The target is a GAD-like domain-containing protein from Rhizobium, possibly a single domain of it. The site combines helices, strands and loops, with both hydrophobic and charged side chains.

Target sequence: MSAIPRRPLQEILDEFGPLKDGSTVSASQAEGYRGKLPDAMVDFWTEHGRGQWRDGLFWICDPEPVMPVVHALFAGDPEFDAARMVPFMRDAFGEVSLWHPKFKLITLKMNLGTVTTTDITTHVIEGVPPSMMIWR

Starting binder, a nanobody: QVQLVQSGGGLVQAGGSLRLSCAASVRVSDLLVVGWYRQAPGKQRELVADIFFFGVTDYADSGKGRFTISRDNAKNTVYLQMNRLKPEDTAVYYCHARLMFGGGEEAWGQGTQVTVSS

Structure prediction before any mutation:
């Protein structure tokens, strides 16, 4: 039996088609995230860029505009080291997905429009202390 | 609602192997993360392994090098291959998934007993 996995996003591309309302990402831009994001996401950006599917239901997004919020949320927490976290996806319901080199996937639940509630649940990284829960 | 149906498990001698399966009611490619957790009597539920939608895996130290999480998108199923089992691996094993698209929807499987006799 072959153990070679399919690309994780290929089935989404098959169902929804190419990304819309986005931009290309140069190889140089994407390579700047090597070691900060999984190789599969860096490669996806290089091949498909960034953008949205299903009329804004979810976005493969530019991390940079979100980084100030990430730094503010995790300020003073040396274990997280906010500078190493990369937001890479968001949805229409205010959920932001971030990659962390140690904790892997972190999910922030944000109220679009006012950013009043953020929730990191242990379901993403159950062995992480409750201090990862963020409440506004 | 996402539904997760587990299979596999059972009784095995120390040093043996088992493969747990977790079949999802949606495409596995639509799941942001799928994980296996375990709970031994009197202990807290703990992570065993995660696989993320982009294919990266993460393993707890207790199973690192012995356990492998994988998925078969054609069958909408995630597997935990457990090798060189030890009595301390005895627990109820649960799969867990979080949906990629909106709402933060998540699900837990029903649990399956793994018992490793010495």
């Amino acid at each position: 039996m072959s153990a070679i996995p399919r690309r994780p996003l290929q089935e989404i591309l098959d169902e929804f088609g190419p990304l819309k309302d986005g931009s290309t990402v140069s190889a140089s831009q994407a390579e700047g995230y090597r070691g900060k994001l999984p190789d599969a996401m860096v490669d996806f950006w290089t091949e498909h860029g960034r953008g949205q599917w299903r009329d804004g239901l979810f976005w493969i997004c530019d991390p940079e505009p979100v980084m100030p919020v990430v730094h503010a949320l995790f300020a003073g927490d040396p274990e997280f080291d906010a500078a190493r976290m990369v937001p890479f996806m968001r949805d229409a319901f205010g959920e932001v997905s971030l990659w962390h080199p140690k904790f892997k996937l972190i999910t922030l639940k944000m109220n679009l429009g006012t950013v009043t509630t953020t929730d990191i649940t242990t379901h993403v990284i159950e062995g992480v202390p409750p201090s990862m829960m963020i409440w506004r | 609602q996402v539904q997760l149906v587990q299979s596999g498990g059972g009784l095995v001698q120390a040093g043996g192997s088992l493969r747990l399966s977790c079949a999802a009611s949606v495409r596995v490619s639509d799941l942001l993360v799928v994980g296996w957790y375990r709970q031994a009597p009197g202990k807290q539920r703990e992570l065993v392994a995660d696989i993320f939608f982009f294919g990266v895996t993460d393993y707890a130290d207790s199973g690192k090098g012995r356990f492998t999480i994988s998925r078969d998108n054609a069958k909408n199923t995630v597997y935990l291959q457990m090798n060189r089992l030890k009595p301390e691996d005895t627990a109820v094993y649960y799969c867990h998934a979080r949906l990629m698209f909106g709402g933060g929807e998540e699900a837990w499987g029903q649990g399956t007993q793994v018992t490793v006799s010495s």

Numbering runs sequentially along each chain and follows no antibody scheme. All structures and outcomes here are computed, not measured, and may be mistaken. Each variant is made from the best design so far and compared with it, and only variants that rank better are carried forward.

Problem: In the binder's CDR2, F53 rests against target L9, F88 and M89. What does the mutation F53I do?

Solution: The variant ranks about the same. Isoleucine only grazes target L9, I12 and M89, while contacts appear elsewhere, including binder F54 with target M41. These may offset the loss of the ring.

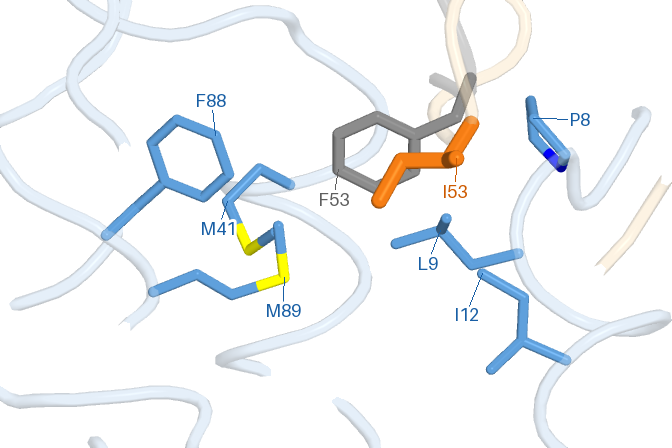
F53I beside target L9, I12, F88 and M89, with the old side chain gray, the new one orange and target residues blue. Here and below, any dashes link polar atoms that lie close in one sampled model; the discussion ignores those that don't recur across predictions.

Problem: Binder D30, in CDR1, lies near target E15, which is also negative. How does D30T fare?

Solution: Predicted binding is stronger, and D30T is kept. Threonine sits against target E15 and F16, and binder Y37 gains a hydrogen bond to the backbone of target T118. The likely explanation is that a neutral side chain removes the repulsion and can settle against the helix.

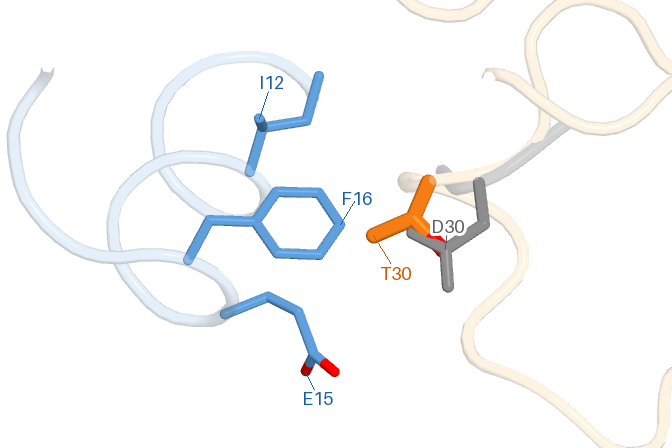
D30T beside target I12, E15 and F16.

Problem: In CDR1, T30 touches target E15 and F16, and L32 touches target L105. What happens with T30I and L32F together?

Solution: Predicted affinity is essentially unchanged. F32 reaches target M89 and S97 as well as L105, but I30 no longer meets F16, and binder V33 and F52 lose target L105 and T118, respectively. Gains and losses may cancel.

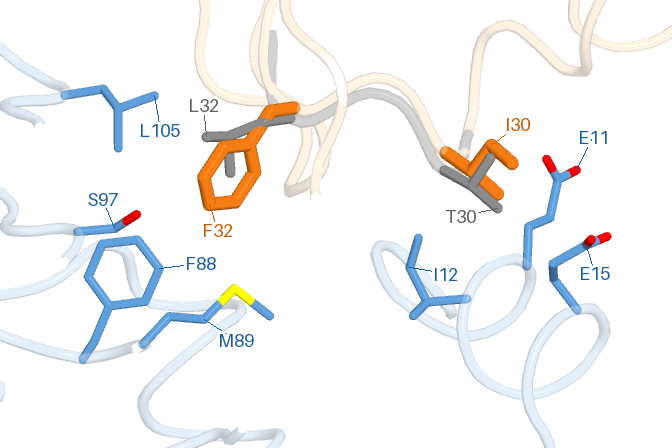
T30I and L32F among target E15, M89, S97 and L105.

Problem: R98, in CDR3, brushes target L105, T107, T116 and T117. What follows from R98H?

Solution: The ranking hardly moves. Histidine hydrogen-bonds to target E95 and leans on T107, while binder E106 forms a salt bridge with target K109. Polar contacts must repay the cost of shedding water, which may be why these add no clear benefit.

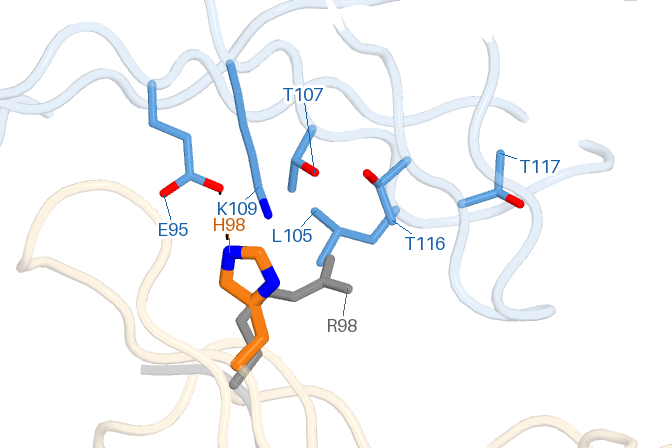
R98H near target E95, T107 and K109.

Problem: In CDR2, F52 lies against target W99, K104, L105 and T118, while G55 just reaches target P8. How does a variant with F52G and G55P compare?

Solution: It underperforms in silico. Neither new residue keeps a consistent contact with the target. Removing the ring probably leaves a gap, though proline could also distort the loop, and this variant cannot separate the two effects.

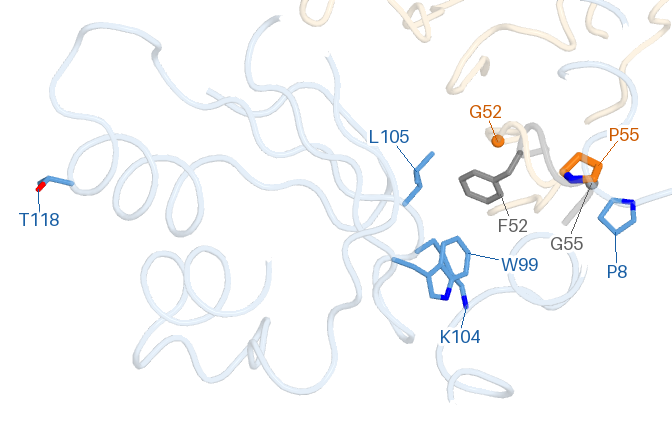
F52G and G55P with target P8, W99, K104, L105 and T118.

Problem: Binder F53 now contacts target L9, I12, M41, F88 and M89. What is the effect of F53L?

Solution: Predicted binding stays about level. Leucine retains target L9 and I12, while binder T30 loses target E15 and F16 and binder V56 gains target W99. As with isoleucine, an aliphatic side chain seems able to stand in for this ring.

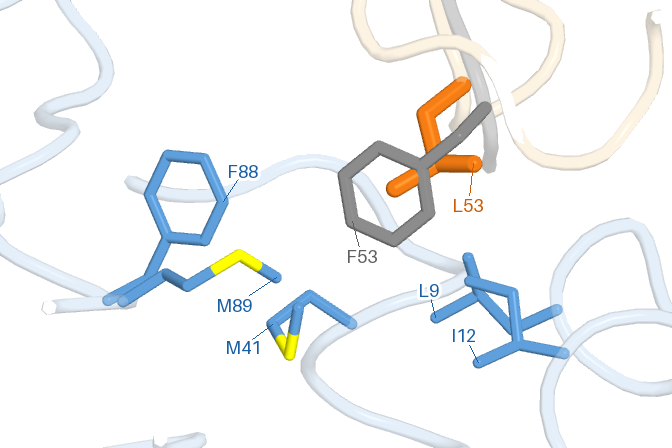
F53L among target L9, I12, M41, F88 and M89.

Problem: G102, in CDR3, skims target D91 and F93. Where does G102A rank?

Solution: It ranks alongside the best design so far. Alanine makes only glancing contact with target F93, so its methyl group probably buries too little surface to matter.

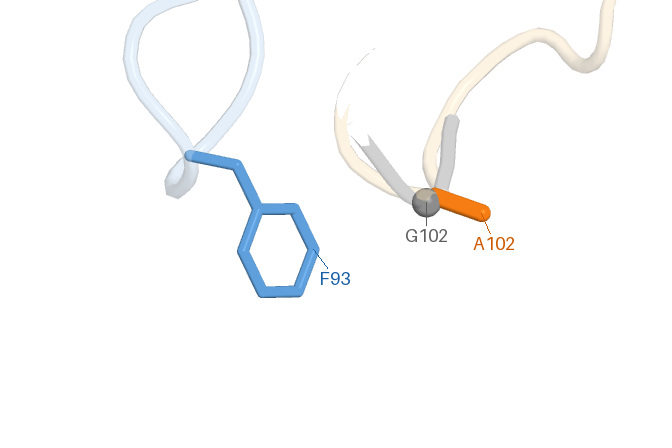
G102A near target F93.

Problem: Also in CDR3, G103 lightly touches target D91, F93 and E95, and the backbone of G104 hydrogen-bonds to that same E95. What do G103Q and G104A do together?

Solution: Predicted affinity is much the same. Q103 rests on target F93, and A104 meets target K109 while keeping the backbone hydrogen bond. This stretch appears to accept side chains without gaining much from them.

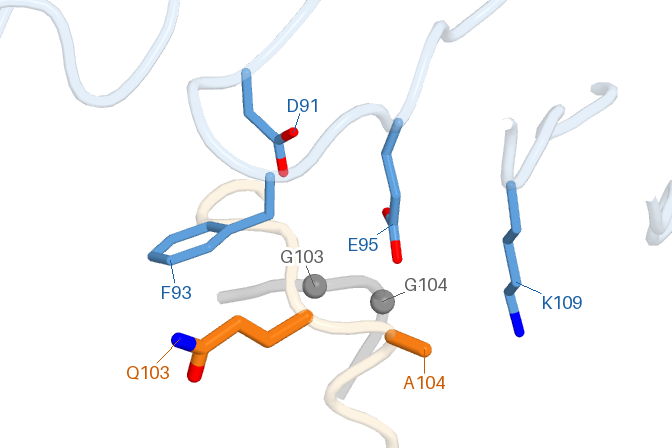
G103Q and G104A beside target D91, F93, E95 and K109.

Problem: V33 in CDR1 contacts target L105, and F101 in CDR3 contacts target F16, L57 and F58. What comes of V33H with F101E?

Solution: The variant outperforms the best design so far in silico, and both mutations are kept. H33 touches target T118 as well as L105. E101 forms a salt bridge with target R54 while still lying against F58. Charge pairing and the wider reach of histidine are both plausible contributors, but neither mutation is tested alone.

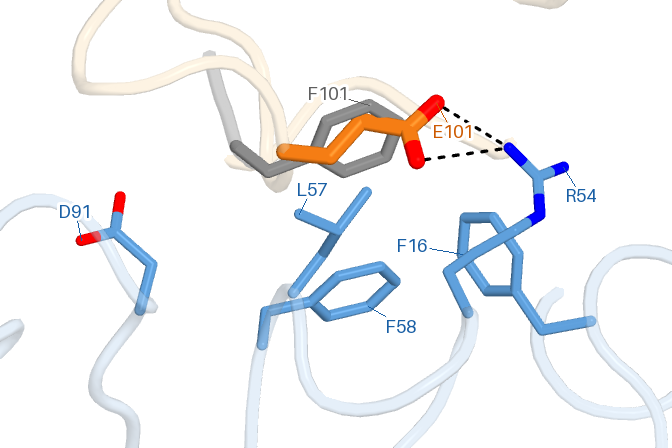
F101E among target F16, R54, L57 and F58.

Problem: S29, in CDR1, touches target E11, and binder F52 still spans target W99, K104, L105 and T118. How do S29T and F52G fare together?

Solution: Predicted binding is far weaker. The binder can no longer be placed reliably, so its new contacts are unknown. Suspicion falls on F52G, shared with the earlier variant that ranks worse, although S29T may contribute.

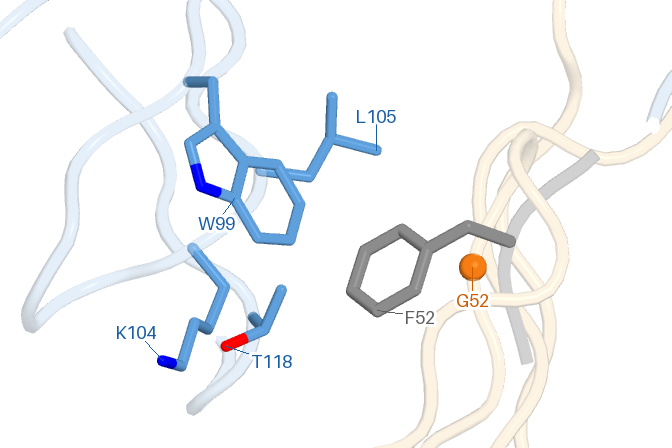
F52G with target W99, K104, L105 and T118.

Problem: Binder F53 sits among target L9, I12, M41 and F88. What happens when F53Y adds a hydroxyl to its ring?

Solution: The variant ranks far worse, with no trustworthy model of the complex. This hydrophobic patch may lack room for the hydroxyl, or a partner to hydrogen-bond with it.

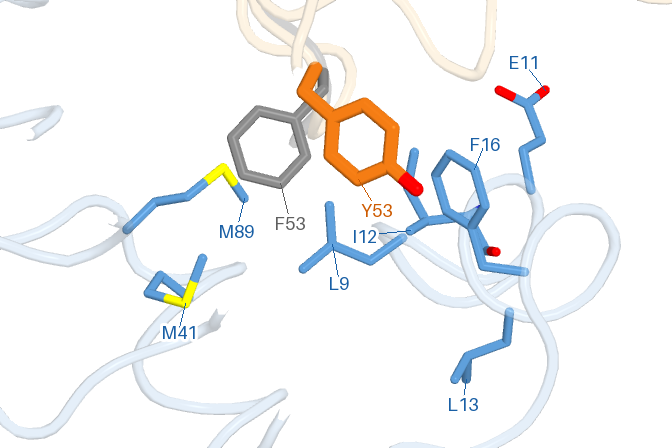
F53Y laid onto the earlier design's pose, near target L9, I12, L13, F16 and M41.

Problem: Binder G103 has only faint contact with target D91, F93 and E95. What does G103Y change?

Solution: The variant performs about equally in silico. Tyrosine lies against target L57 and F93, and its backbone hydrogen-bonds to target D91. The added contacts do not explain why the ranking stays level.

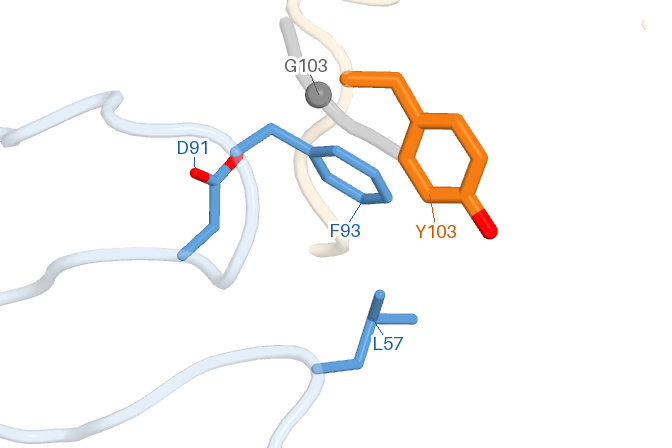
G103Y beside target L57, D91 and F93.

Problem: Binder F53 contacts target L9, I12, M41 and F88, while M100 in CDR3 contacts target I12, F58 and M89. What is the result of F53K with M100I?

Solution: Predicted affinity is far lower, and the binder's position becomes uncertain. Burying a lysine charge among hydrophobic residues is probably costly. Branched isoleucine may also fit poorly where flexible methionine sat, so the blame cannot be assigned to either alone.

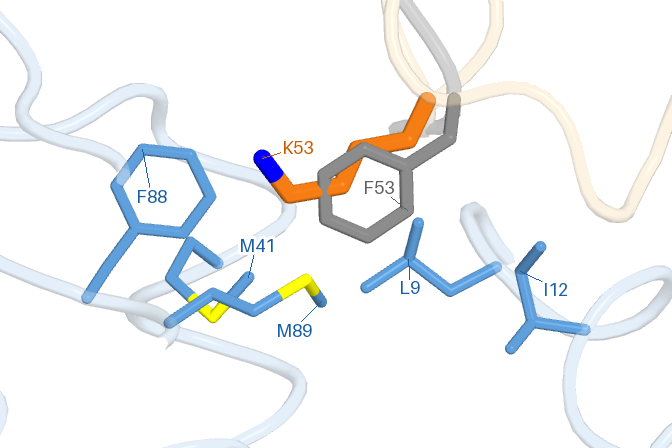
F53K laid onto the earlier design's pose, among target L9, I12, M41, F88 and M89.

Problem: Binder F52 covers target W99, K104, L105 and T118. How does F52S do on its own?

Solution: It ranks far worse, and no dependable bound arrangement emerges. This single mutation isolates position 52. Together with the glycine variants, it suggests that a small side chain cannot replace the ring's broad hydrophobic contact.

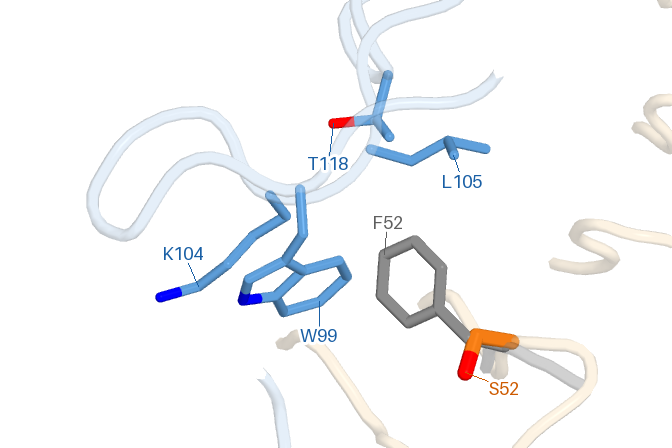
F52S with target W99, K104, L105 and T118.

Problem: Binder F53 lies against target L9, I12, M41 and F88. Where does F53V rank?

Solution: It ranks better and is kept. Valine touches just target L9 and I12, so added contact does not explain the gain. A compact hydrophobic side chain may ease crowding, which would fit the neutral results for the somewhat larger isoleucine and leucine, although those were tried in earlier designs.

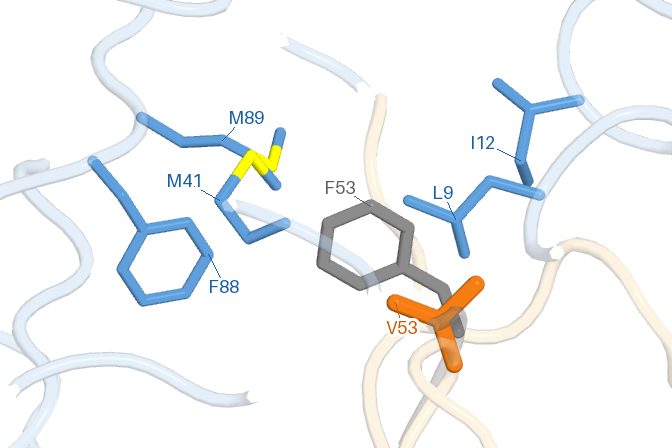
F53V among target L9, I12, M41, F88 and M89.

The best design overall carries D30T, V33H, F53V and F101E. It ranks far better than the start, and its interface is predicted with confidence.

Final sequence: QVQLVQSGGGLVQAGGSLRLSCAASVRVSTLLHVGWYRQAPGKQRELVADIFVFGVTDYADSGKGRFTISRDNAKNTVYLQMNRLKPEDTAVYYCHARLMEGGGEEAWGQGTQVTVSS

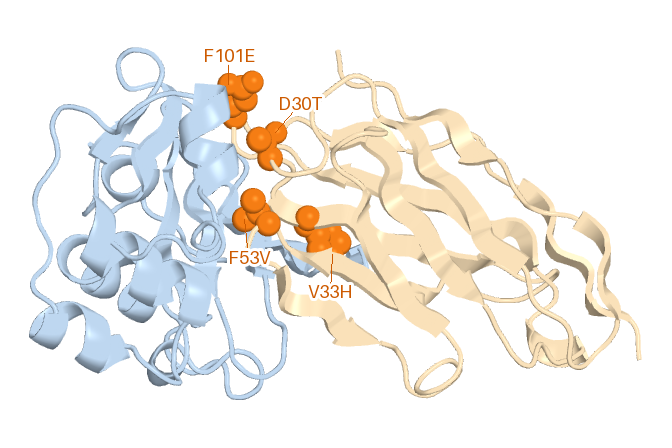
The final complex, with the target pale blue, the binder pale orange and side chains that differ from the start as orange spheres.

Against this target, the predictions favor a hydrophobic center with well-matched polar residues around it. In CDR2, they favor a large ring at position 52, over target W99, K104, L105 and T118, and a compact nonpolar residue at 53, against target L9 and I12. Binder L32, F54, V56 and M100 complete the modelled hydrophobic contact.

Around that center, they favor neutral threonine at 30 beside target E15, and histidine at 33 combined with glutamate at 101, which pairs with target R54. Binder R27 and R98 add modelled salt bridges to target E15 and E95. Larger side chains at binder positions 102 to 104 bring no clear predicted gain. The predictions argue against a negative charge at 30, a small residue at 52, and tyrosine or, less certainly, a charged residue at 53.